# Nanobody Variants Against a RusA Family Crossover Junction Endodeoxyribonuclease

The target is a RusA family crossover junction endodeoxyribonuclease from the Terrabacteria group.

Target sequence: MTGSRQAEAPPLVLSFELPLPPGVNHQYVTIGRRRVLSKPAQAFKRDVVKLIERSRGNGSLPPSSVARMGASLLGVYLTFFFETPRRRDLDGGLKIALDSLASALDFDDRNVVDLHLTKRIDPLRPRLEVQIETIHDWQFDRSYVYLGHDAGPSPEPDRATESGTDQEFTAQS

Starting nanobody: QVQLVESGGGLVQAEGSLRLSCLVSGDLFSLAIMGWYRQAPGKQREFVARINPAGRTYYADSVRGRFTISKDNSKKTLYLQMGSLQPEDTAVYYCRLDYLNEYWGQGTQVTVSS

Predicted complex (target, then binder):
Amino acid sequence: MTGSRQAEAPPLVLSFELPLPPGVNHQYVTIGRRRVLSKPAQAFKRDVVKLIERSRGNGSLPPSSVARMGASLLGVYLTFFFETPRRRDLDGGLKIALDSLASALDFDDRNVVDLHLTKRIDPLRPRLEVQIETIHDWQFDRSYVYLGHDAGPSPEPDRATESGTDQEFTAQS
Amino acid sequence: QVQLVESGGGLVQAEGSLRLSCLVSGDLFSLAIMGWYRQAPGKQREFVARINPAGRTYYADSVRGRFTISKDNSKKTLYLQMGSLQPEDTAVYYCRLDYLNEYWGQGTQVTVSS
């Protein structure tokens, strides 16, 4: 295909201010034998959805921007402004914040290729400030050659399943 | 109160070099995505280069290899080192800062003579 290259679209940058997510110890509660989201965690997820829906409704987040987000590799930059310097781990709210943003903005968190967390302190106005950018010219560190899809014979002679399981990137941490 | 002030523009001969600076007031410098855009007469403003808070850089294809974006957090200054300048690089160059809102400088003129 010899179609002419179009000028690249400008990088898309989206920014939001969110409340702080609950700390790790306050994100889940046990009911019976199941762990479910706590009320503070549910409220945080609702707050994220409401803010994003407001931005869509007032035109500051056009549908084309949402579509570009879903089709792009992403950089995500989170600045947590905590009330005190010593009480919260920086990454304690990461998972719920990222999951909530991905759900509300309809992007795949596996497309996040650059993720930065910054801790700041603001006793008067604790909050989470979010920036998300589209990444247009990502290059793999080892000159990876992508073949389109995994169509070749799999070297896994005894794979039980290939679909939808959650074992992919939760090896050990 | 974020203010961006560009400097370093001017007239230069083809194949010459210039270094643009953008001094940023306020506390957002180290947290922001920053970049350079340019607008030639009669054309739309176009992306030139971007640097994120981690220091990762991105360039438009038309300037890759000739221009280098960098920043100095201690001086709150963003730079664009422009080399191998050509007449088509003639434009007003704008500094941009993205943090919750987008902020723009007033621009600095770069003119490349043949």

Every structure and every effect described here was computed; none of it has been measured at the bench.

## CDR1 with its CDR2 and CDR3 neighbours

With residues counted straight along each chain as shown, the first variant carried L31M in CDR1 and P53E in CDR2. The pair was predicted to leave the binder's hold on the target looser than the starting design's, so the start remained the baseline. L31M kept a nonpolar side chain but made it more flexible, while P53E replaced a compact, rigid residue with a longer, charged one. Neither the start nor the variant had a reliably modelled placement on the target, so no contact explains the loss, and the two mutations cannot be separated.

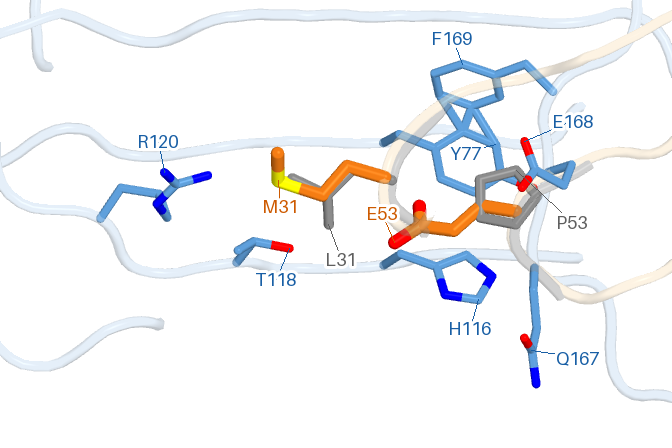
L31M and P53E, with the old side chains in gray, the new ones in orange and target residues, including Y77, H116, T118 and R120, in blue. Dashes in these pictures mark polar contacts in a single prediction; only those that persist from model to model count as bonds in the text.

The next variant joined L31W in CDR1 to Y99G in CDR3. The predicted consequence was weakened binding, and the baseline stayed as it was. L31W put a large aromatic ring where a mid-sized aliphatic chain had been, and Y99G stripped a tyrosine down to no side chain at all. The binder's position was again uncertain before and after. Losing the tyrosine ring and hydroxyl may have cost useful surface, but that is only an inference from a paired change.

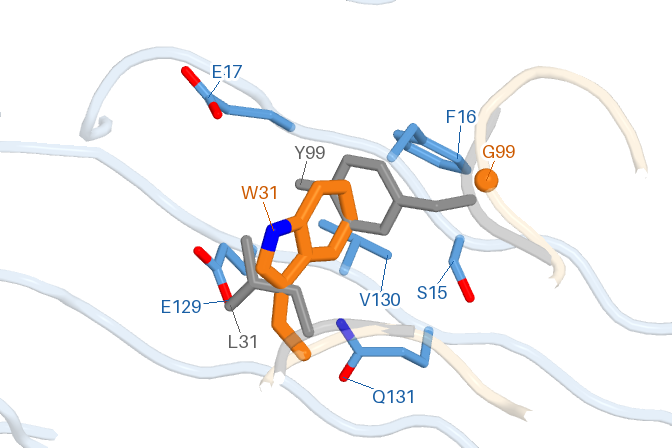
L31W and Y99G, drawn with target residues S15, F16, E17, E129, V130 and Q131.

## CDR2 and the CDR3 tyrosine

R50S and Y59F, both in CDR2, came next. This variant's engagement with the target was predicted to fade, and it was not carried forward. R50S exchanged a long, positively charged side chain for a small polar one; Y59F kept the aromatic ring but dropped its hydroxyl. Both therefore gave up polar capacity, which may have mattered. Without a dependable pose on either side of the comparison, that cannot be tied to a target residue or to one of the two mutations.

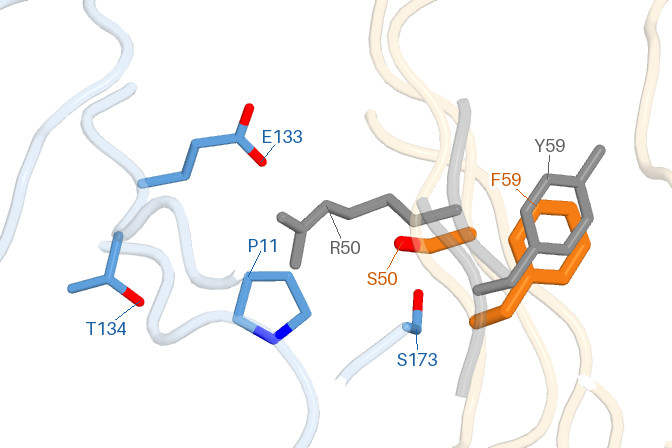
R50S and Y59F, drawn with target residues P11, E133, T134 and S173.

The following variant combined N52K in CDR2 with D98Y in CDR3. It was expected to hold the target more loosely than the baseline, which was kept. N52K introduced a positive charge on a longer chain, and D98Y replaced a small acid with a bulky aromatic. Together they changed both the charge and the shape of the binding loops. The modelled placement was still unsettled, so the contacts give no reason for the result.

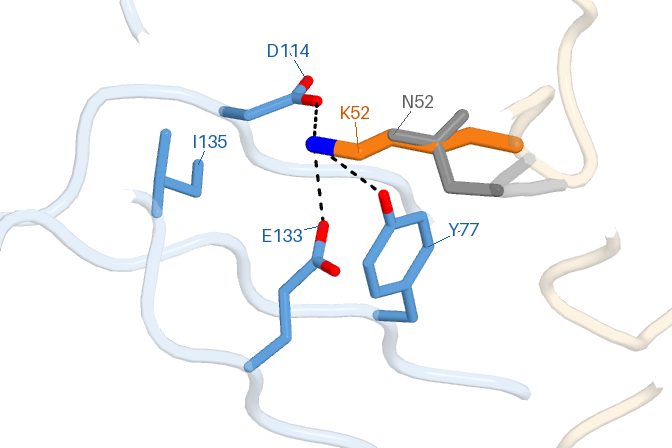
N52K, drawn with target residues Y77, D114, E133 and I135.

A54M in CDR2 was then paired with Y99F in CDR3. The consequence was weaker predicted binding, and the baseline did not change. A54M enlarged a very small nonpolar side chain. Y99F was the subtler change, removing only the tyrosine hydroxyl and leaving the ring. A lost chance to hydrogen-bond at position 99 is one possible cause, though crowding by M54 is another, and no trustworthy pose was available to choose between them.

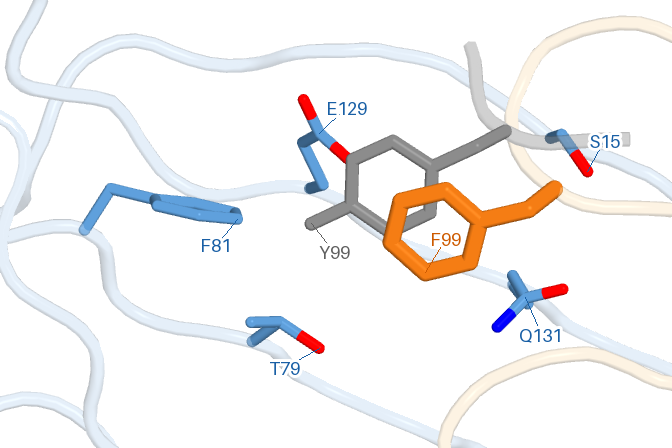
Y99F, drawn with target residues S15, T79, F81, E129 and Q131.

P53Y, in CDR2, was tested alone. The variant's engagement with the target was predicted to fade, so P53 was retained. Here the loss belongs to a single mutation: a compact proline became a large aromatic residue with a hydroxyl. Extra bulk is a plausible reason, and it would also fit the poor showing of the longer glutamate in P53E. The model did not place either binder securely, so the clash, if there is one, cannot be located.

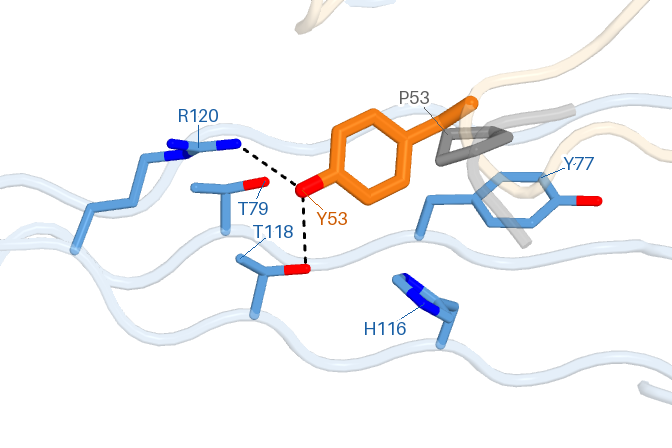
P53Y, drawn with target residues Y77, T79, H116, T118 and R120.

R56K in CDR2 and Y99W in CDR3 were changed together. The binder's hold was predicted to be looser than the baseline's, and neither mutation was kept. R56K preserved the positive charge but gave up arginine's broader, flatter head group. Y99W preserved aromaticity but enlarged the ring system and removed the phenol hydroxyl. Either loss could contribute. No reliable contacts existed to decide the matter.

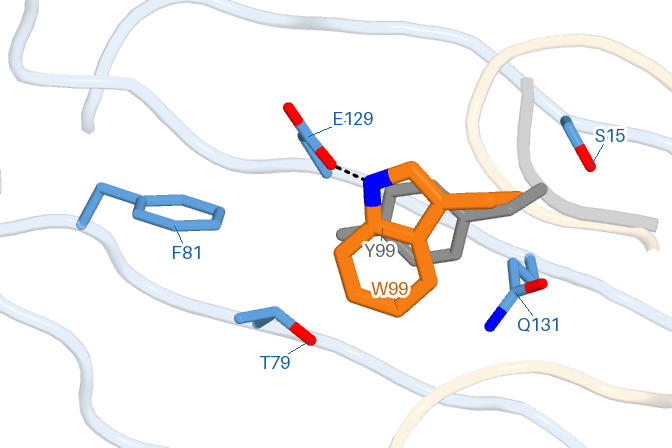
Y99W, drawn with target residues S15, T79, F81, E129 and Q131.

## The end of CDR2 near D137

Y59R, toward the end of CDR2, was made on its own. Its predicted consequence was strengthened binding, and it became the new baseline. The mutation replaced an aromatic residue with a long, positively charged one. Where Y59 had no dependable modelled contact, R59 came just within reach of the target's D137, in a loop. Opposite charges may help there, but the contact is slight and does not account for the gain by itself.

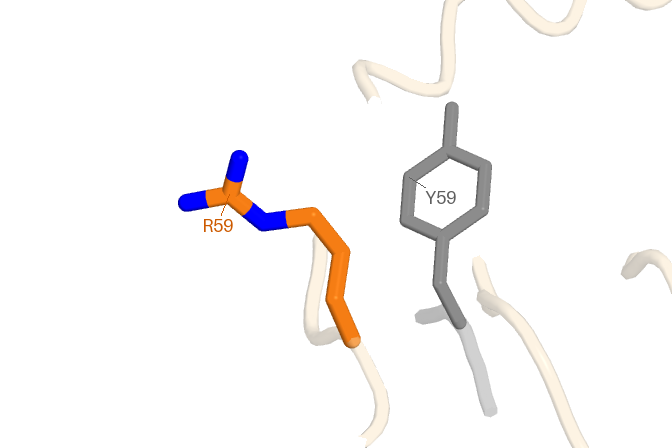
Y59R, with no target residue close enough to be drawn.

## D98, R50 and P53 along the strands

D98E, in CDR3, was a single change to this baseline. The variant's engagement with the target was predicted to fade, and D98 stayed. In the baseline, D98 lay against V13, on one of the target's strands. Glutamate carries the same charge on a longer chain, yet with it the model no longer settled on a placement. The added length may not have suited this particular arrangement of the loop.

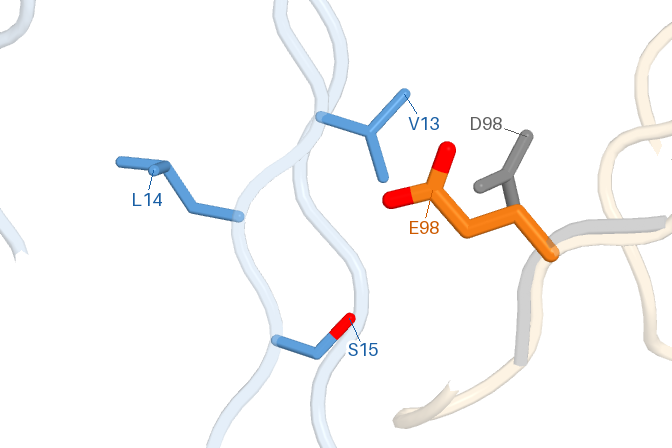
D98E, drawn with target residues V13, L14 and S15.

R50P was also tested alone in CDR2. It was predicted to leave the binder's hold looser than before, and the baseline was unchanged. R50 had rested against P11 and formed a salt bridge with E133 of the target. Proline cannot supply that positive charge, and the confident placement disappeared. Loss of the charge pairing is the likeliest reason, and it also fits the earlier setback when R50S was paired with Y59F.

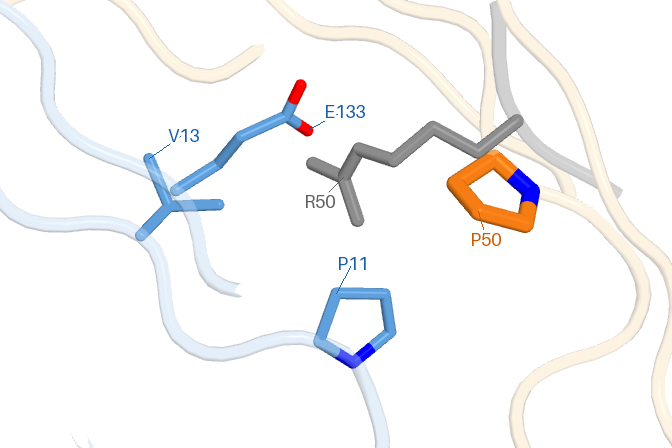
R50P, drawn with target residues P11, V13 and E133.

P53F in CDR2 was combined with D98N in CDR3. The consequence was weakened predicted binding, so both original residues were retained. P53 had been lying against the target's Y77, and D98 against V13. P53F added aromatic bulk, whereas D98N removed a negative charge with little change in size. Neither new residue had a confidently modelled contact. Bulk at position 53 is again a reasonable suspect, but this pair does not isolate it.

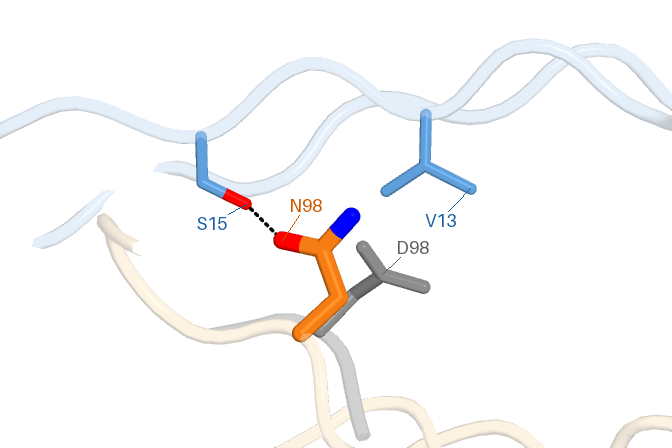
D98N, drawn with target residues V13 and S15.

## CDR1 and the tip of CDR3

L31I in CDR1 was paired with L100F in CDR3. The variant's engagement with the target was predicted to intensify by a large margin, and it became the baseline. L31 had touched T79 and T118; I31 met T118 and R120 instead. L100 had lain on S15 and F16, and F100 kept those neighbours while reaching E17 and E129. The backbone of D27 also gained a hydrogen bond to R120, while F47, in the binder's framework, lost its contact with P11. The broader aromatic surface of F100 probably helped, though its share cannot be separated from that of L31I.

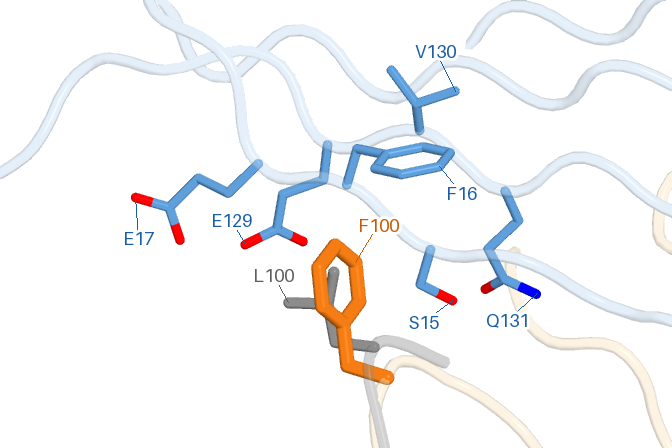
L100F, drawn with target residues S15, F16, E17, E129, V130 and Q131.

## CDR2 against D114 and the acidic loop

A54S in CDR2 was combined with D98E in CDR3. The pair was predicted to give a tighter hold than the running best, and it was carried forward. A54 had only rested against D114; S54 formed a hydrogen bond with D114 and also touched H116. At position 98, a marginal contact with Q131 gave way to packing against V13. The whole pose shifted, and R56 gained a salt bridge with D137. Serine's added polarity offers a likely reason, but the shift means that neither mutation can claim the gain, nor can D98E be compared directly with its earlier trial.

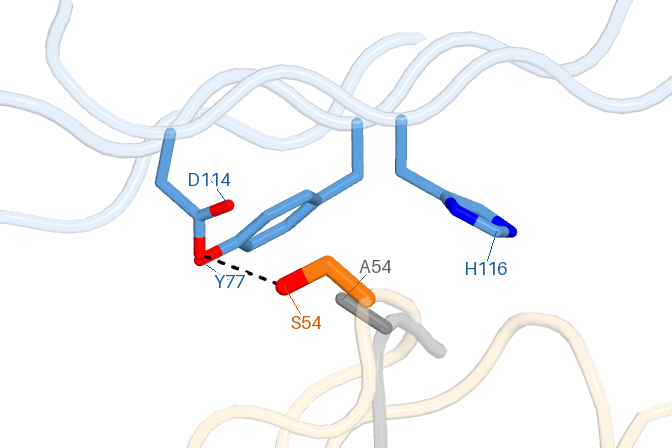
A54S, drawn with target residues Y77, D114 and H116.

P53F and R56Q then changed two CDR2 positions together. The predicted consequence was much weaker binding, and the baseline was kept. P53 had packed against Y77 and H116. R56 had formed salt bridges with D114, E133 and D137 while also lying against I135 and W138. Glutamine is polar but uncharged, so it could not replace those salt bridges, and the model lost its confident placement. The missing charge is a strong candidate for the cause, although P53F may have added to the damage.

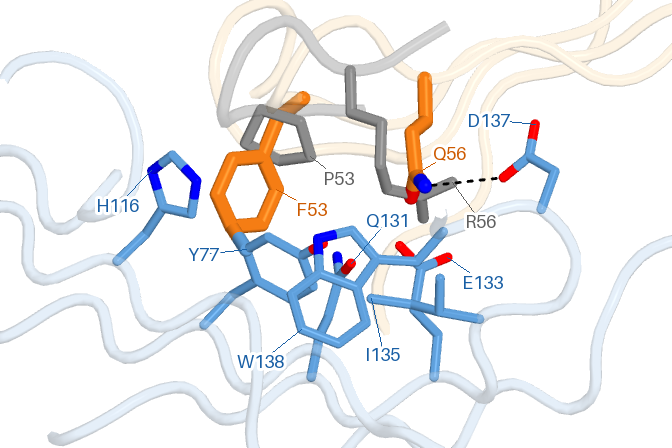
P53F and R56Q, drawn with target residues Y77, H116, Q131, E133, I135, D137 and W138.

N52S and Y58S in CDR2 were joined by N101S in CDR3. This variant's engagement with the target was predicted to intensify, and it became the baseline. N52 had hydrogen-bonded to Y77 and D114, whereas S52 only packed against Y77. Y58 had lain on H136 and D137; S58 scarcely reached D137. Position 101 had no steady target contact either way. R56 gained a hydrogen bond to Y77, perhaps because the smaller neighbours left it more room, but the contacts lost leave the overall improvement only partly explained.

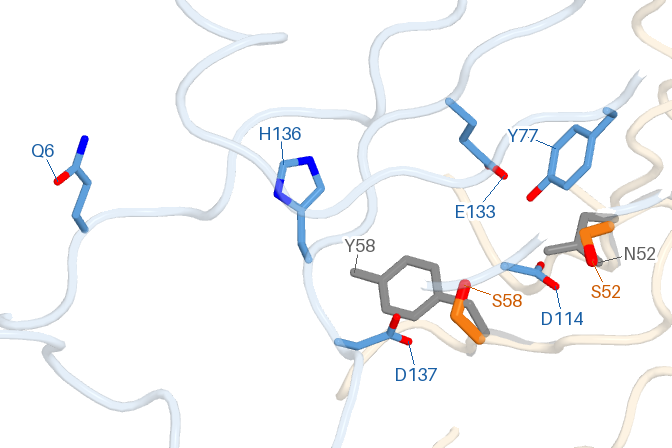
N52S and Y58S, drawn with target residues Q6, Y77, D114, E133, H136 and D137.

## The assembled interface

This last variant is the best design overall. It combines Y59R, L31I, L100F, A54S, D98E, N52S, Y58S and N101S, and is predicted to bind far more strongly than the start, with a confidently modelled interface.

Final nanobody: QVQLVESGGGLVQAEGSLRLSCLVSGDLFSIAIMGWYRQAPGKQREFVARISPSGRTSRADSVRGRFTISKDNSKKTLYLQMGSLQPEDTAVYYCRLEYFSEYWGQGTQVTVSS

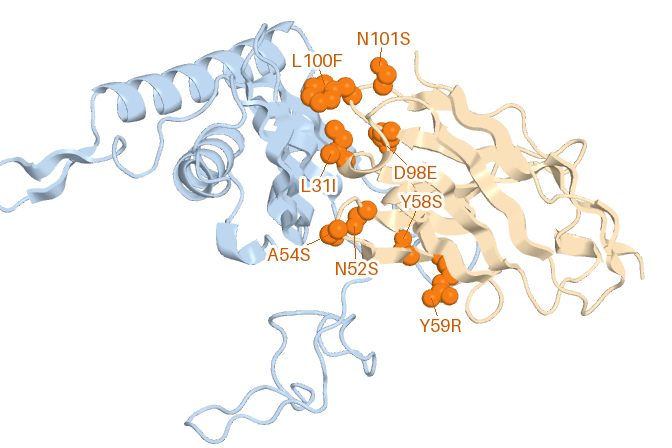
The whole final complex, with the target in pale blue, the binder in pale orange and the side chains changed from the start as orange spheres.

## What this target wants from a binder

The predictions favor keeping arginine at positions 50 and 56, facing the target's acidic residues. R50 pairs with E133; R56 pairs with D114 and E133 and also packs on I135 and W138. Losing R50 was harmful by itself in R50P. R56 was changed only alongside other residues, but even the charge-preserving lysine appeared in a weaker variant, so charge alone may not be enough.

Between these arginines, small side chains look best. P53 fits against Y77 and H116, and each larger replacement accompanied a loss, with P53Y doing so alone. S54 can hydrogen-bond to D114, and S52 packs on Y77, although both serines arrived with other mutations.

In CDR1, the modelled interface favors compact aliphatic residues: I31 against T79, T118 and R120, and I33 against V13, Y77 and E133. In CDR3, F100 offers aromatic surface to S15, F16 and E129, while Y99 packs on E129 and Q131 and hydrogen-bonds to E129. Replacing that tyrosine with glycine, phenylalanine or tryptophan never helped, though always in company with another change.

Position 98 calls for caution, since glutamate lost in one pose and was part of a gain in another. Y59R helped alone, yet R59 is not among the main contacts of the final model. Above all, the predictions advise against bulk at position 53 and against giving up the arginines that face the acidic patch.